# Side-chain substitutions in a minibinder against an Ignavibacteria sorting domain

The target is a secretion system C-terminal sorting domain-containing protein from unclassified Ignavibacteria.

Target sequence: MWIAAVLSVTTDVEDNINEIPSDYVLYQNYPNPFNPSTKIRYSIPQAAKVSIALYNVLGIKVASLVETEQPVGNYEIVLNGNNLASGVYFVRMNAGNYSVTKKIVLMK

Starting binder sequence: DEEQEEIAEPLFDDPVYVEFMVNIIVFHVAREYGVSLAGKKAKMRRKGRRAIRLYRRLRRAERRGPAAGRRAARRLEAFLA

Here is the predicted structure of the unmutated complex.
Amino acid sequence: MWIAAVLSVTTDVEDNINEIPSDYVLYQNYPNPFNPSTKIRYSIPQAAKVSIALYNVLGIKVASLVETEQPVGNYEIVLNGNNLASGVYFVRMNAGNYSVTKKIVLMK
Amino acid sequence: DEEQEEIAEPLFDDPVYVEFMVNIIVFHVAREYGVSLAGKKAKMRRKGRRAIRLYRRLRRAERRGPAAGRRAARRLEAFLA
């Protein structure tokens, strides 16, 4: 039972506890453009294996940001672009049958 | 050549990536070959995977020389006709 409580408390869950998600959503990152860090928020309406990856303009994966099973909830991660060149990137989320991509801009 | 396409295959069906690439293709072809493909954007979106593959072949051909680039650009143009 305490495992469920830990899951509900450990991140930004308190900020999102009043909005239990009904849909998978990948939100636009903030800030955008970013330098060198940005926050990526997403929502999971039911437990799923979540994959969030970063791609460059050639469509090559340059980072895996999330690759894990996650329960229902609202989530936030930080993308640190210190080791990336300035430019356009694509954040792609896959979870169940949901697949969405957001264009993001790193401006160092 | 085929290795680059395989690496990028999952994204070639992605509508956000396709829209980005459609705009890149229109810009590049207009700038380098004086040909407007702005009127073909809808077809490029529908045939995004093939259009992006042909564009990557165009960019590879340009590294070999201007004549190869022009031939590959004509192939892309013909595909969109």
């Amino acid at each position: 039972m305490w495992i469920a409580a830990v899951l509900s408390v450990t991140t930004d869950v308190e900020d999102n506890i009043n909005e239990i998600p009904s849909d998978y959503v990948l939100y636009q990152n903030y800030p955008n453009p970013f330098n060198p860090s940005t926050k990526i928020r997403y929502s999971i309406p039911q437990a799923a294996k979540v994959s969030i990856a970063l791609y460059n303009v050639l469509g090559i994966k340059v980072a895996s940001l999330v690759e894990t099973e996650q329960p229902v909830g609202n989530y936030e991660i930080v993308l640190n672009g210190n080791n990336l060149a300035s430019g356009v990137y694509f954040v792609r989320m896959n979870a169940g049958n949901y697949s969405v991509t957001k264009k993001i801009v790193l401006m160092k | 050549d085929e290795e680059q396409e395989e690496i990028a295959e999952p994204l070639f069906d992605d509508p956000v990536y396709v829209e980005f690439m459609v705009n890149i293709i229109v810009f590049h072809v207009a700038r380098e070959y004086g040909v407007s493909l702005a009127g073909k954007k809808a077809k490029m979106r529908r045939k995004g995977r093939r259009a992006i593959r042909l564009y990557r072949r165009l960019r590879r051909a340009e590294r070999r020389g201007p004549a190869a680039g022009r031939r590959a650009a004509r192939r892309l143009e013909a595909f969109l006709a």

Every structure and change in binding described here is computed, not measured.

## 1. Position 56

Changing the binder's R to H at position 56 makes predicted affinity much lower than that of the starting design, the first reference. R56, in helix 3, hydrogen-bonds to the backbone of target L58. Histidine may be too short to keep that bond, but the variant has no reliable pose to inspect.

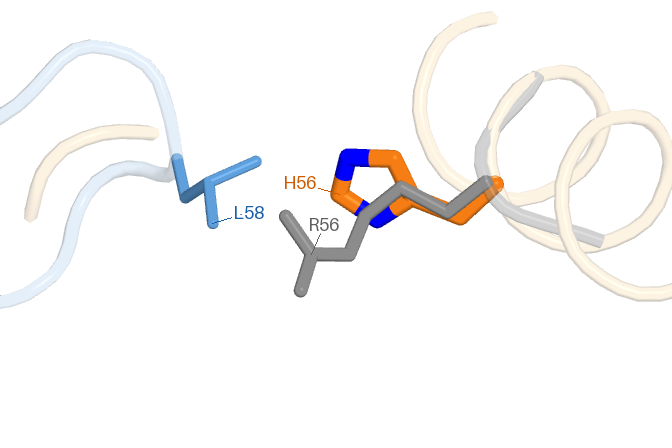
R56H laid onto the reference pose near target L58, with the old side chain gray, the new one orange and target residues blue. These views use one predicted model apiece and draw its polar contacts as dashes; a bond that most other predictions lack is treated as absent in the text.

## 2. Position 14

D to T at position 14 is predicted to be damaging. The loop residue D14 touches and hydrogen-bonds to T101 on a target strand. The variant's placement is uncertain, but threonine's neutral hydroxyl is probably a poor stand-in for the carboxylate.

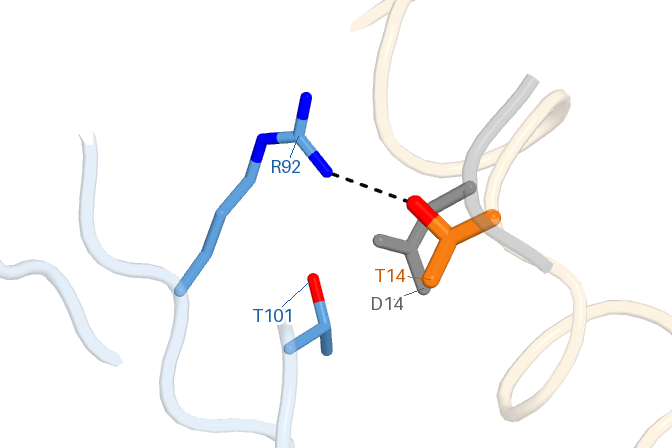
D14T near target R92 and T101.

## 3. Position 11

With L to R at position 11, predicted affinity is far lower. L11 rests against target Y55 and G59 from the same binder loop. No dependable pose emerges, plausibly because a charge is costly in a spot suited to nonpolar packing.

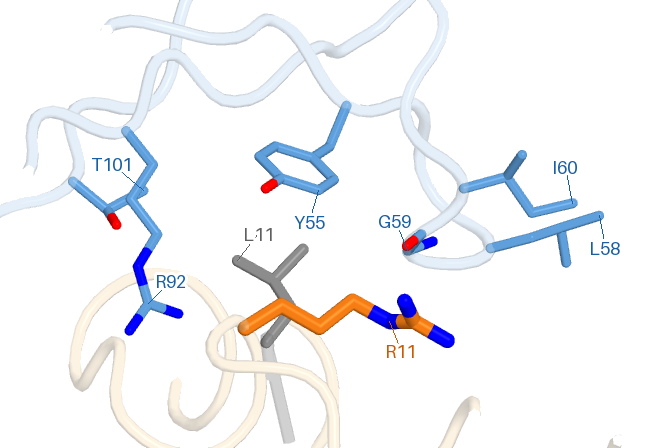
L11R overlaid on the reference pose, near target Y55, G59 and R92.

## 4. Positions 10, 12 and 77

Together, P to E at position 10, F to A at 12 and E to L at 77 are predicted to be very damaging. Of these, only P10 has a steady contact, a backbone hydrogen bond to target R92. Losing proline's rigidity could loosen the loop, but the complex is unresolved and no substitution is isolated.

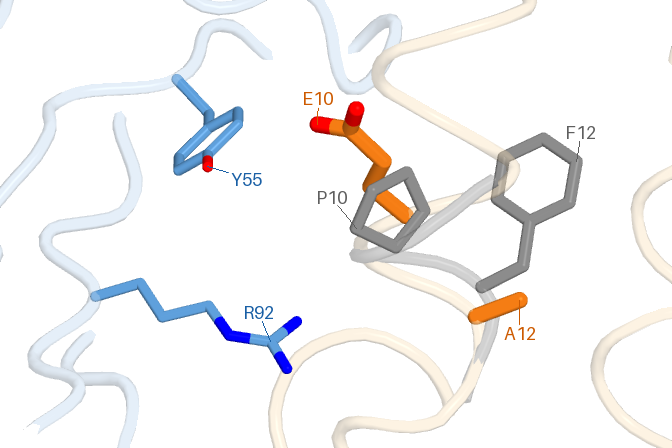
P10E and F12A placed on the reference pose, near target Y55 and R92.

## 5. Positions 7, 20 and 56

This variant combines I to T at position 7, F to Y at 20 and R to H at 56. Predicted affinity is higher, and it becomes the reference.

In helix 1, Y20 keeps phenylalanine's contacts with target V57, V88 and F90 and also reaches K103, whose polar end may suit the added hydroxyl. T7 gives up isoleucine's contact with target I60, while H56 lies against L58 without arginine's hydrogen bond. No single substitution can take the credit. Since H56 alone is predicted to be very damaging, its effect apparently depends on context.

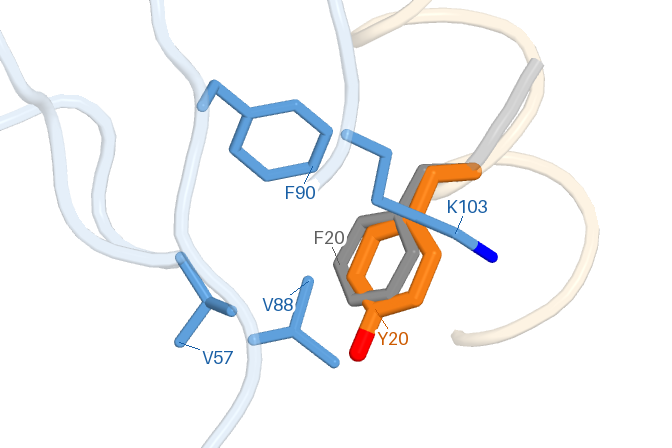
F20Y with target V57, V88, F90 and K103.

## 6. Position 17

Predicted affinity is much lower with Y to R at position 17, in helix 1. Y17 lies against target V57 and F90 and hydrogen-bonds to the V57 backbone. Arginine keeps that bond and the F90 contact, adds a bond to the L58 backbone and touches G59, but no longer packs against V57.

Elsewhere, binder P10 loses its bond to R92, and Y20 loses V57. An extra hydrogen bond seemingly cannot replace the ring's fit.

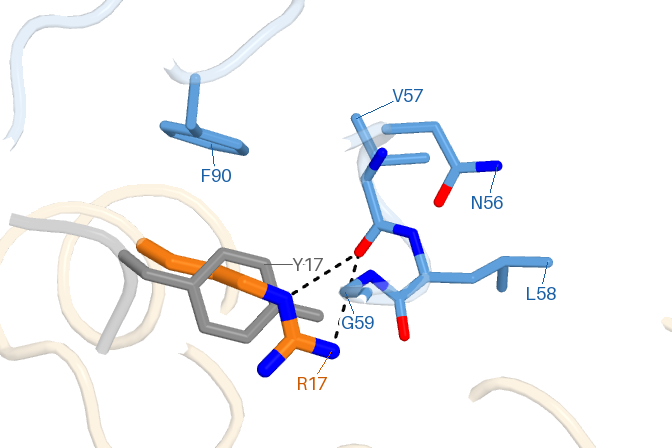
Y17R with target V57, L58, G59 and F90.

## 7. Positions 14, 16 and 20

The combination of D to E at position 14, V to E at 16 and Y to F at 20 is predicted to be severely damaging, and yields no trustworthy pose. V16, in helix 1, sits against target F90 and T101, where burying a charge could be costly. The longer acid at 14 and the missing hydroxyl at 20 may also contribute.

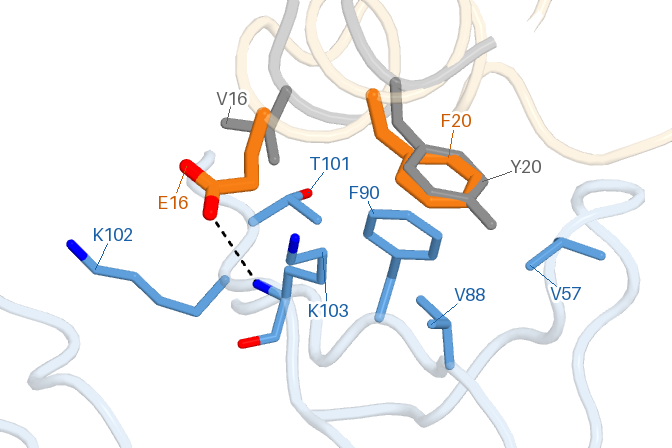
Y20F and V16E near target V88, F90, T101 and K103.

## 8. Position 14

D to P at position 14 leaves predicted affinity far lower. Proline cannot supply aspartate's side-chain hydrogen bond to target T101, and it constrains the backbone just before helix 1. Either could explain why the binder is not placed reliably.

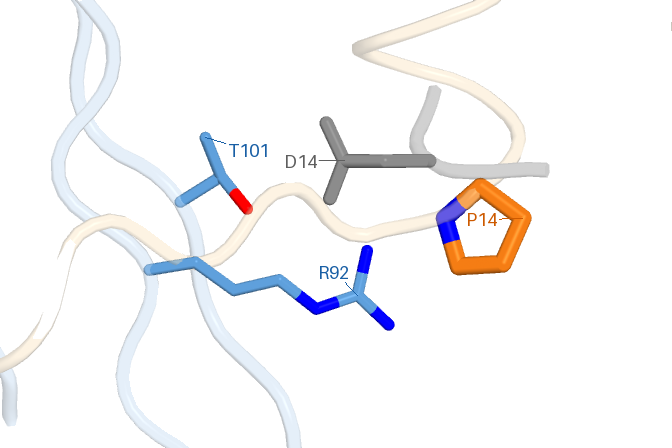
D14P superimposed on the reference pose beside target R92 and T101.

## 9. Positions 10, 20 and 56

P to A at position 10, Y to F at 20 and H to R at 56 are jointly predicted to be very damaging, with no clear bound arrangement. The last two restore starting residues, so the variant differs from the start only by T7 and A10. Suspicion again falls on losing P10, whose backbone bonds to target R92, though the cause remains open.

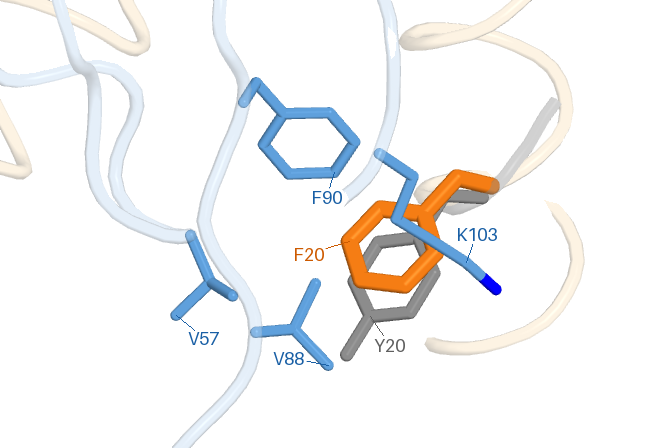
Y20F laid onto the reference pose near target V57, V88, F90 and K103.

## 10. Position 14

Substituting D to W at position 14 makes predicted affinity much lower. A bulky indole replaces the small acid that bonds to target T101. The pose is uncertain, but threonine, proline and tryptophan all lack the carboxylate, which suggests that this group matters.

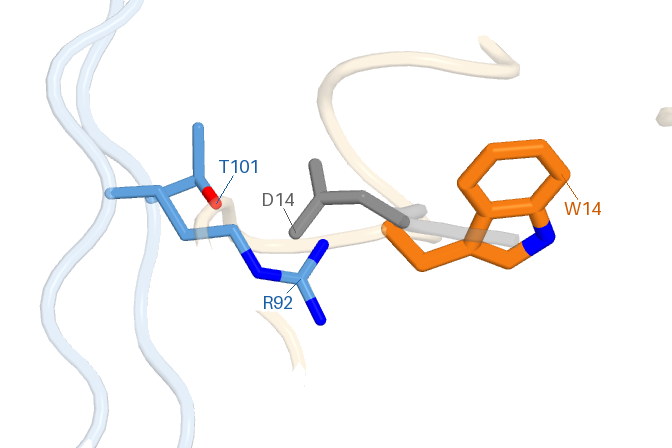
D14W overlaid on the reference pose beside target R92 and T101.

## 11. Positions 8, 14 and 20

With A to M at position 8, D to K at 14 and Y to E at 20, predicted affinity is far lower and the binder finds no convincing placement. Each substitution is a possible cause. Methionine may crowd target G59, which A8 touches in the starting design. Lysine brings positive charge near target R92, and glutamate removes the ring covering V57, V88 and F90.

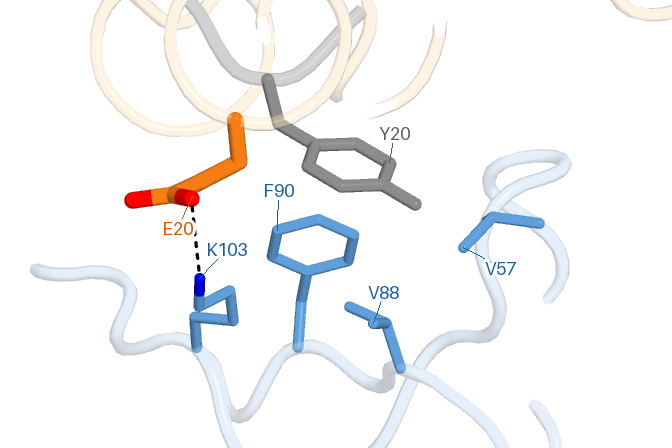
Y20E near target V57, V88, F90 and K103.

## 12. Positions 11, 16 and 56

L to M at position 11, V to T at 16 and H to T at 56 are together predicted to be tolerated, leaving the reference in place. M11 keeps target Y55 and G59 and adds F90. T16, similar in shape to valine, preserves the F90 and T101 contacts and hydrogen-bonds to the T101 backbone. T56 loses steady contact with L58, so gains and losses may cancel.

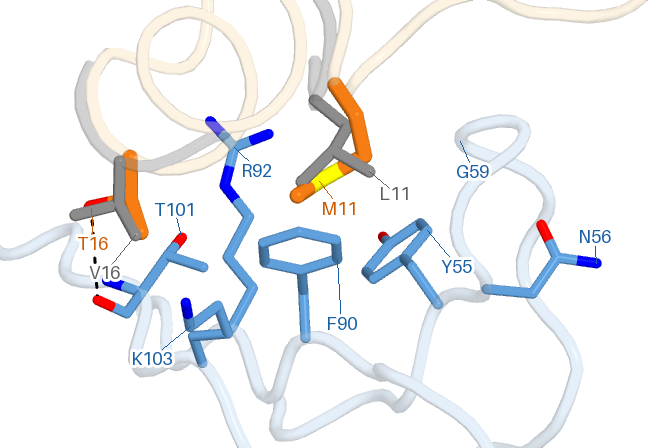
L11M and V16T with target Y55, G59, F90 and T101.

## 13. Position 17

Y to A at position 17 is predicted to be highly damaging. Alanine removes both the ring lying on target V57 and F90 and the hydroxyl available to bond with the V57 backbone. No reliable pose remains, consistent with tyrosine acting as an anchor.

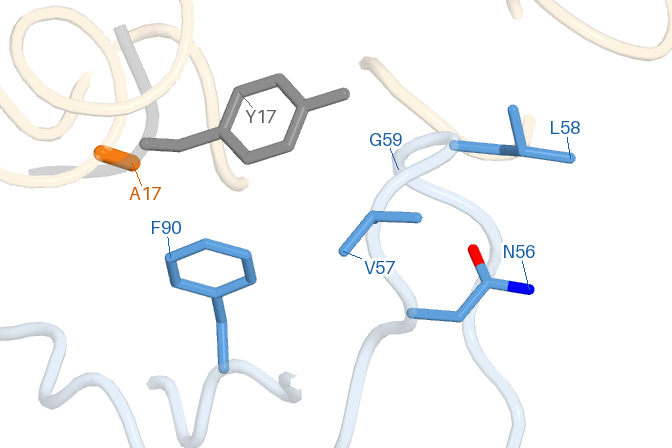
Y17A placed on the reference pose near target V57, G59 and F90.

## 14. Position 11

On its own, L to M at position 11 is predicted to be advantageous, and this variant becomes the reference. Methionine retains target Y55 and G59 and extends to F90 and R92. Its unbranched, flexible chain probably fills this space better than leucine, without arginine's charge. In hindsight, T16, T56 or both appear to offset this benefit in variant 12.

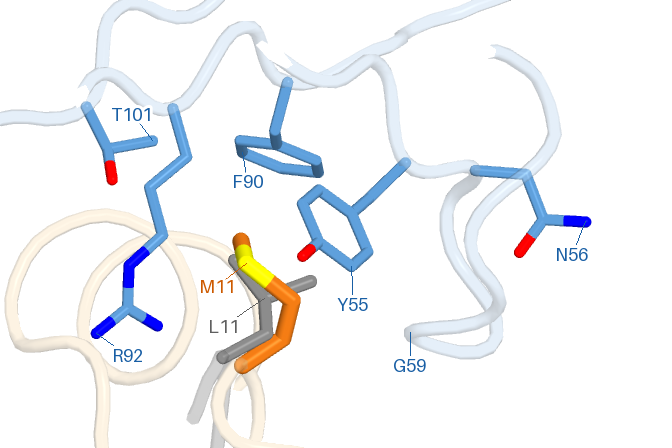
L11M with target Y55, G59, F90 and R92.

## 15. Position 12

Predicted affinity is essentially unchanged by F to L at position 12, which is not carried forward. F12 only grazes target L58 and G59 from the loop, and leucine makes no steady contact. Binder M11 also loses its contact with R92, so neither that contact nor the ring at 12 seems essential.

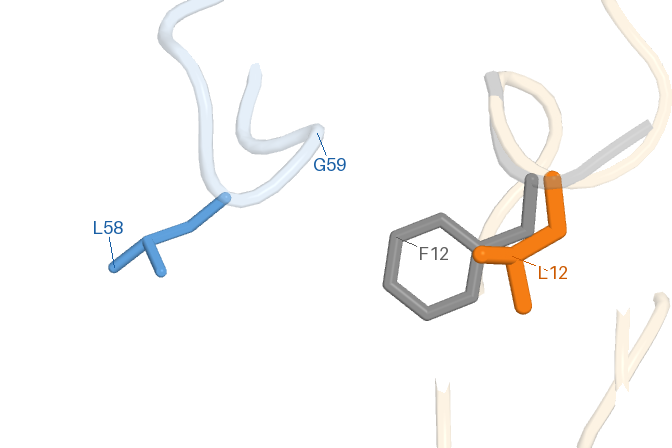
F12L near target L58 and G59.

## 16. Positions 11, 12 and 17

Combining M to Y at position 11, F to V at 12 and Y to M at 17 gives much lower predicted affinity and an unresolved complex. In the reference, Y17 bonds to the backbones of target V57 and G59, which methionine's side chain cannot do in the same way. A rigid ring at 11 may also fit poorly between Y55 and F90, but the effects cannot be separated.

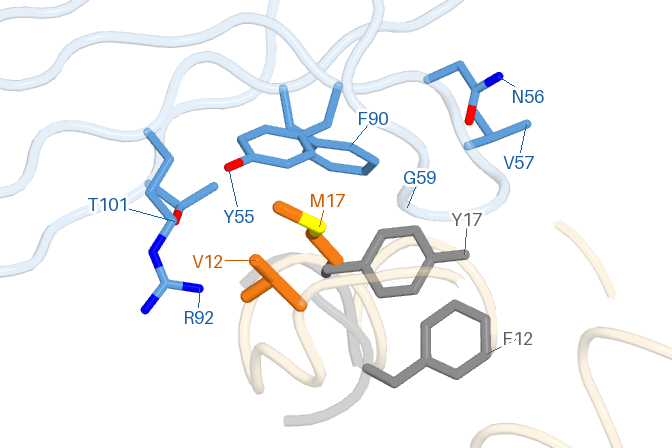
Y17M and F12V near target Y55, V57, G59 and F90.

## 17. Position 48

G to S at position 48 makes predicted affinity higher, and the variant becomes the reference. Neither residue touches the target steadily, so contacts do not explain the gain. Serine may stabilize helix 3, since glycine's flexibility tends to weaken helices.

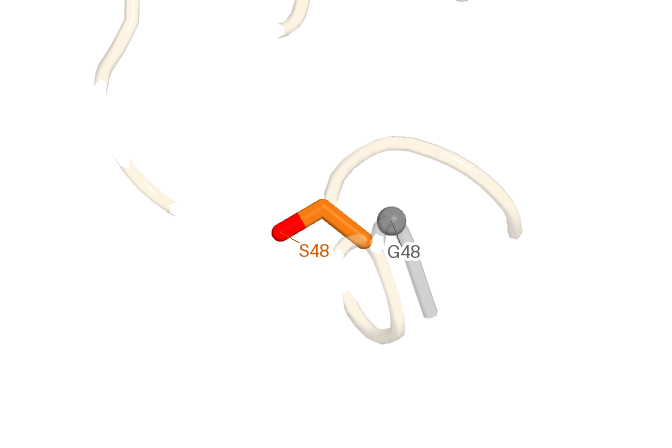
G48S, with no target residue close enough to draw.

## 18. Positions 12, 17 and 20

F to L at position 12, Y to L at 17 and Y to V at 20 are predicted to be severely damaging as a set, and leave no credible pose. Because L12 alone is predicted to be tolerated, the tyrosines are the likelier explanation. Smaller aliphatic side chains would cover less of target V57 and F90 and offer no hydroxyls.

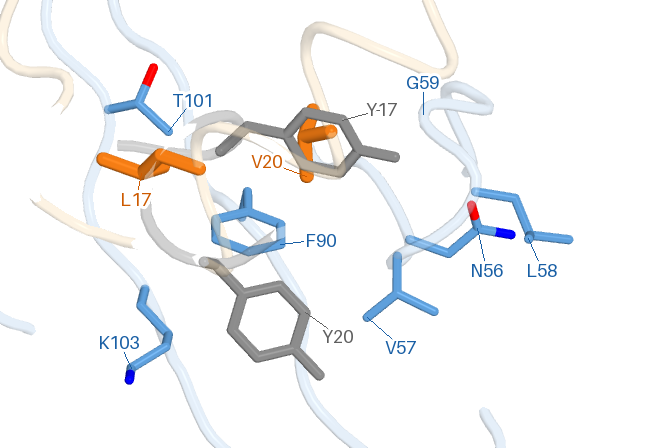
Y17L and Y20V near target V57, G59, F90 and K103.

## What the predictions favor

Variant 17 is the best design, with a confidently modelled interface and much higher predicted affinity than the start. It carries I7T, L11M, F20Y, G48S and R56H.

Final binder sequence: DEEQEETAEPMFDDPVYVEYMVNIIVFHVAREYGVSLAGKKAKMRRKSRRAIRLYHRLRRAERRGPAAGRRAARRLEAFLA

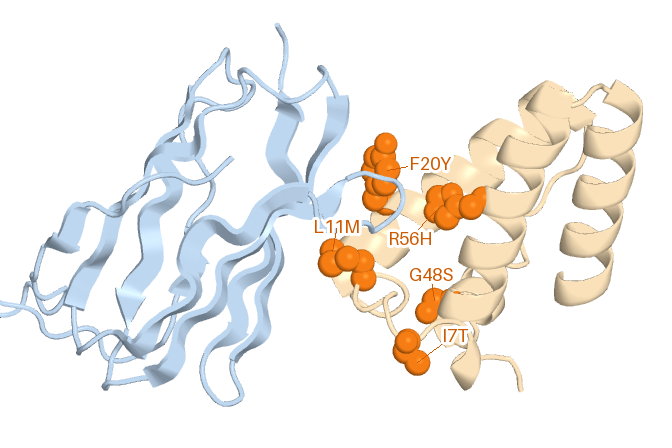
The final complex, with the target pale blue, the binder pale orange and side chains that differ from the start as orange spheres.

The predictions favor covering the target's strand surface around Y55, V88 and F90, together with its V57–G59 loop. Binder position 17 wants tyrosine, which combines packing with hydrogen bonds to that loop's backbone. Position 20 suits an aromatic ring, with tyrosine also reaching target K103. Position 11 prefers flexible, nonpolar methionine, and 16 accommodates a small branched side chain.

Position 14 favors aspartate, which in the final model bonds to target T101 and forms a salt bridge with R92. Binder P10, against Y55 and bonded to R92, and H56, against L58, are worth keeping, though the evidence is less direct. Position 12 has some latitude, and serine is favored over glycine at 48, away from the interface.

The predictions argue against replacing D14, removing the rings at 17 and 20, or introducing charge at 11 or 17, and probably at 16 or 20.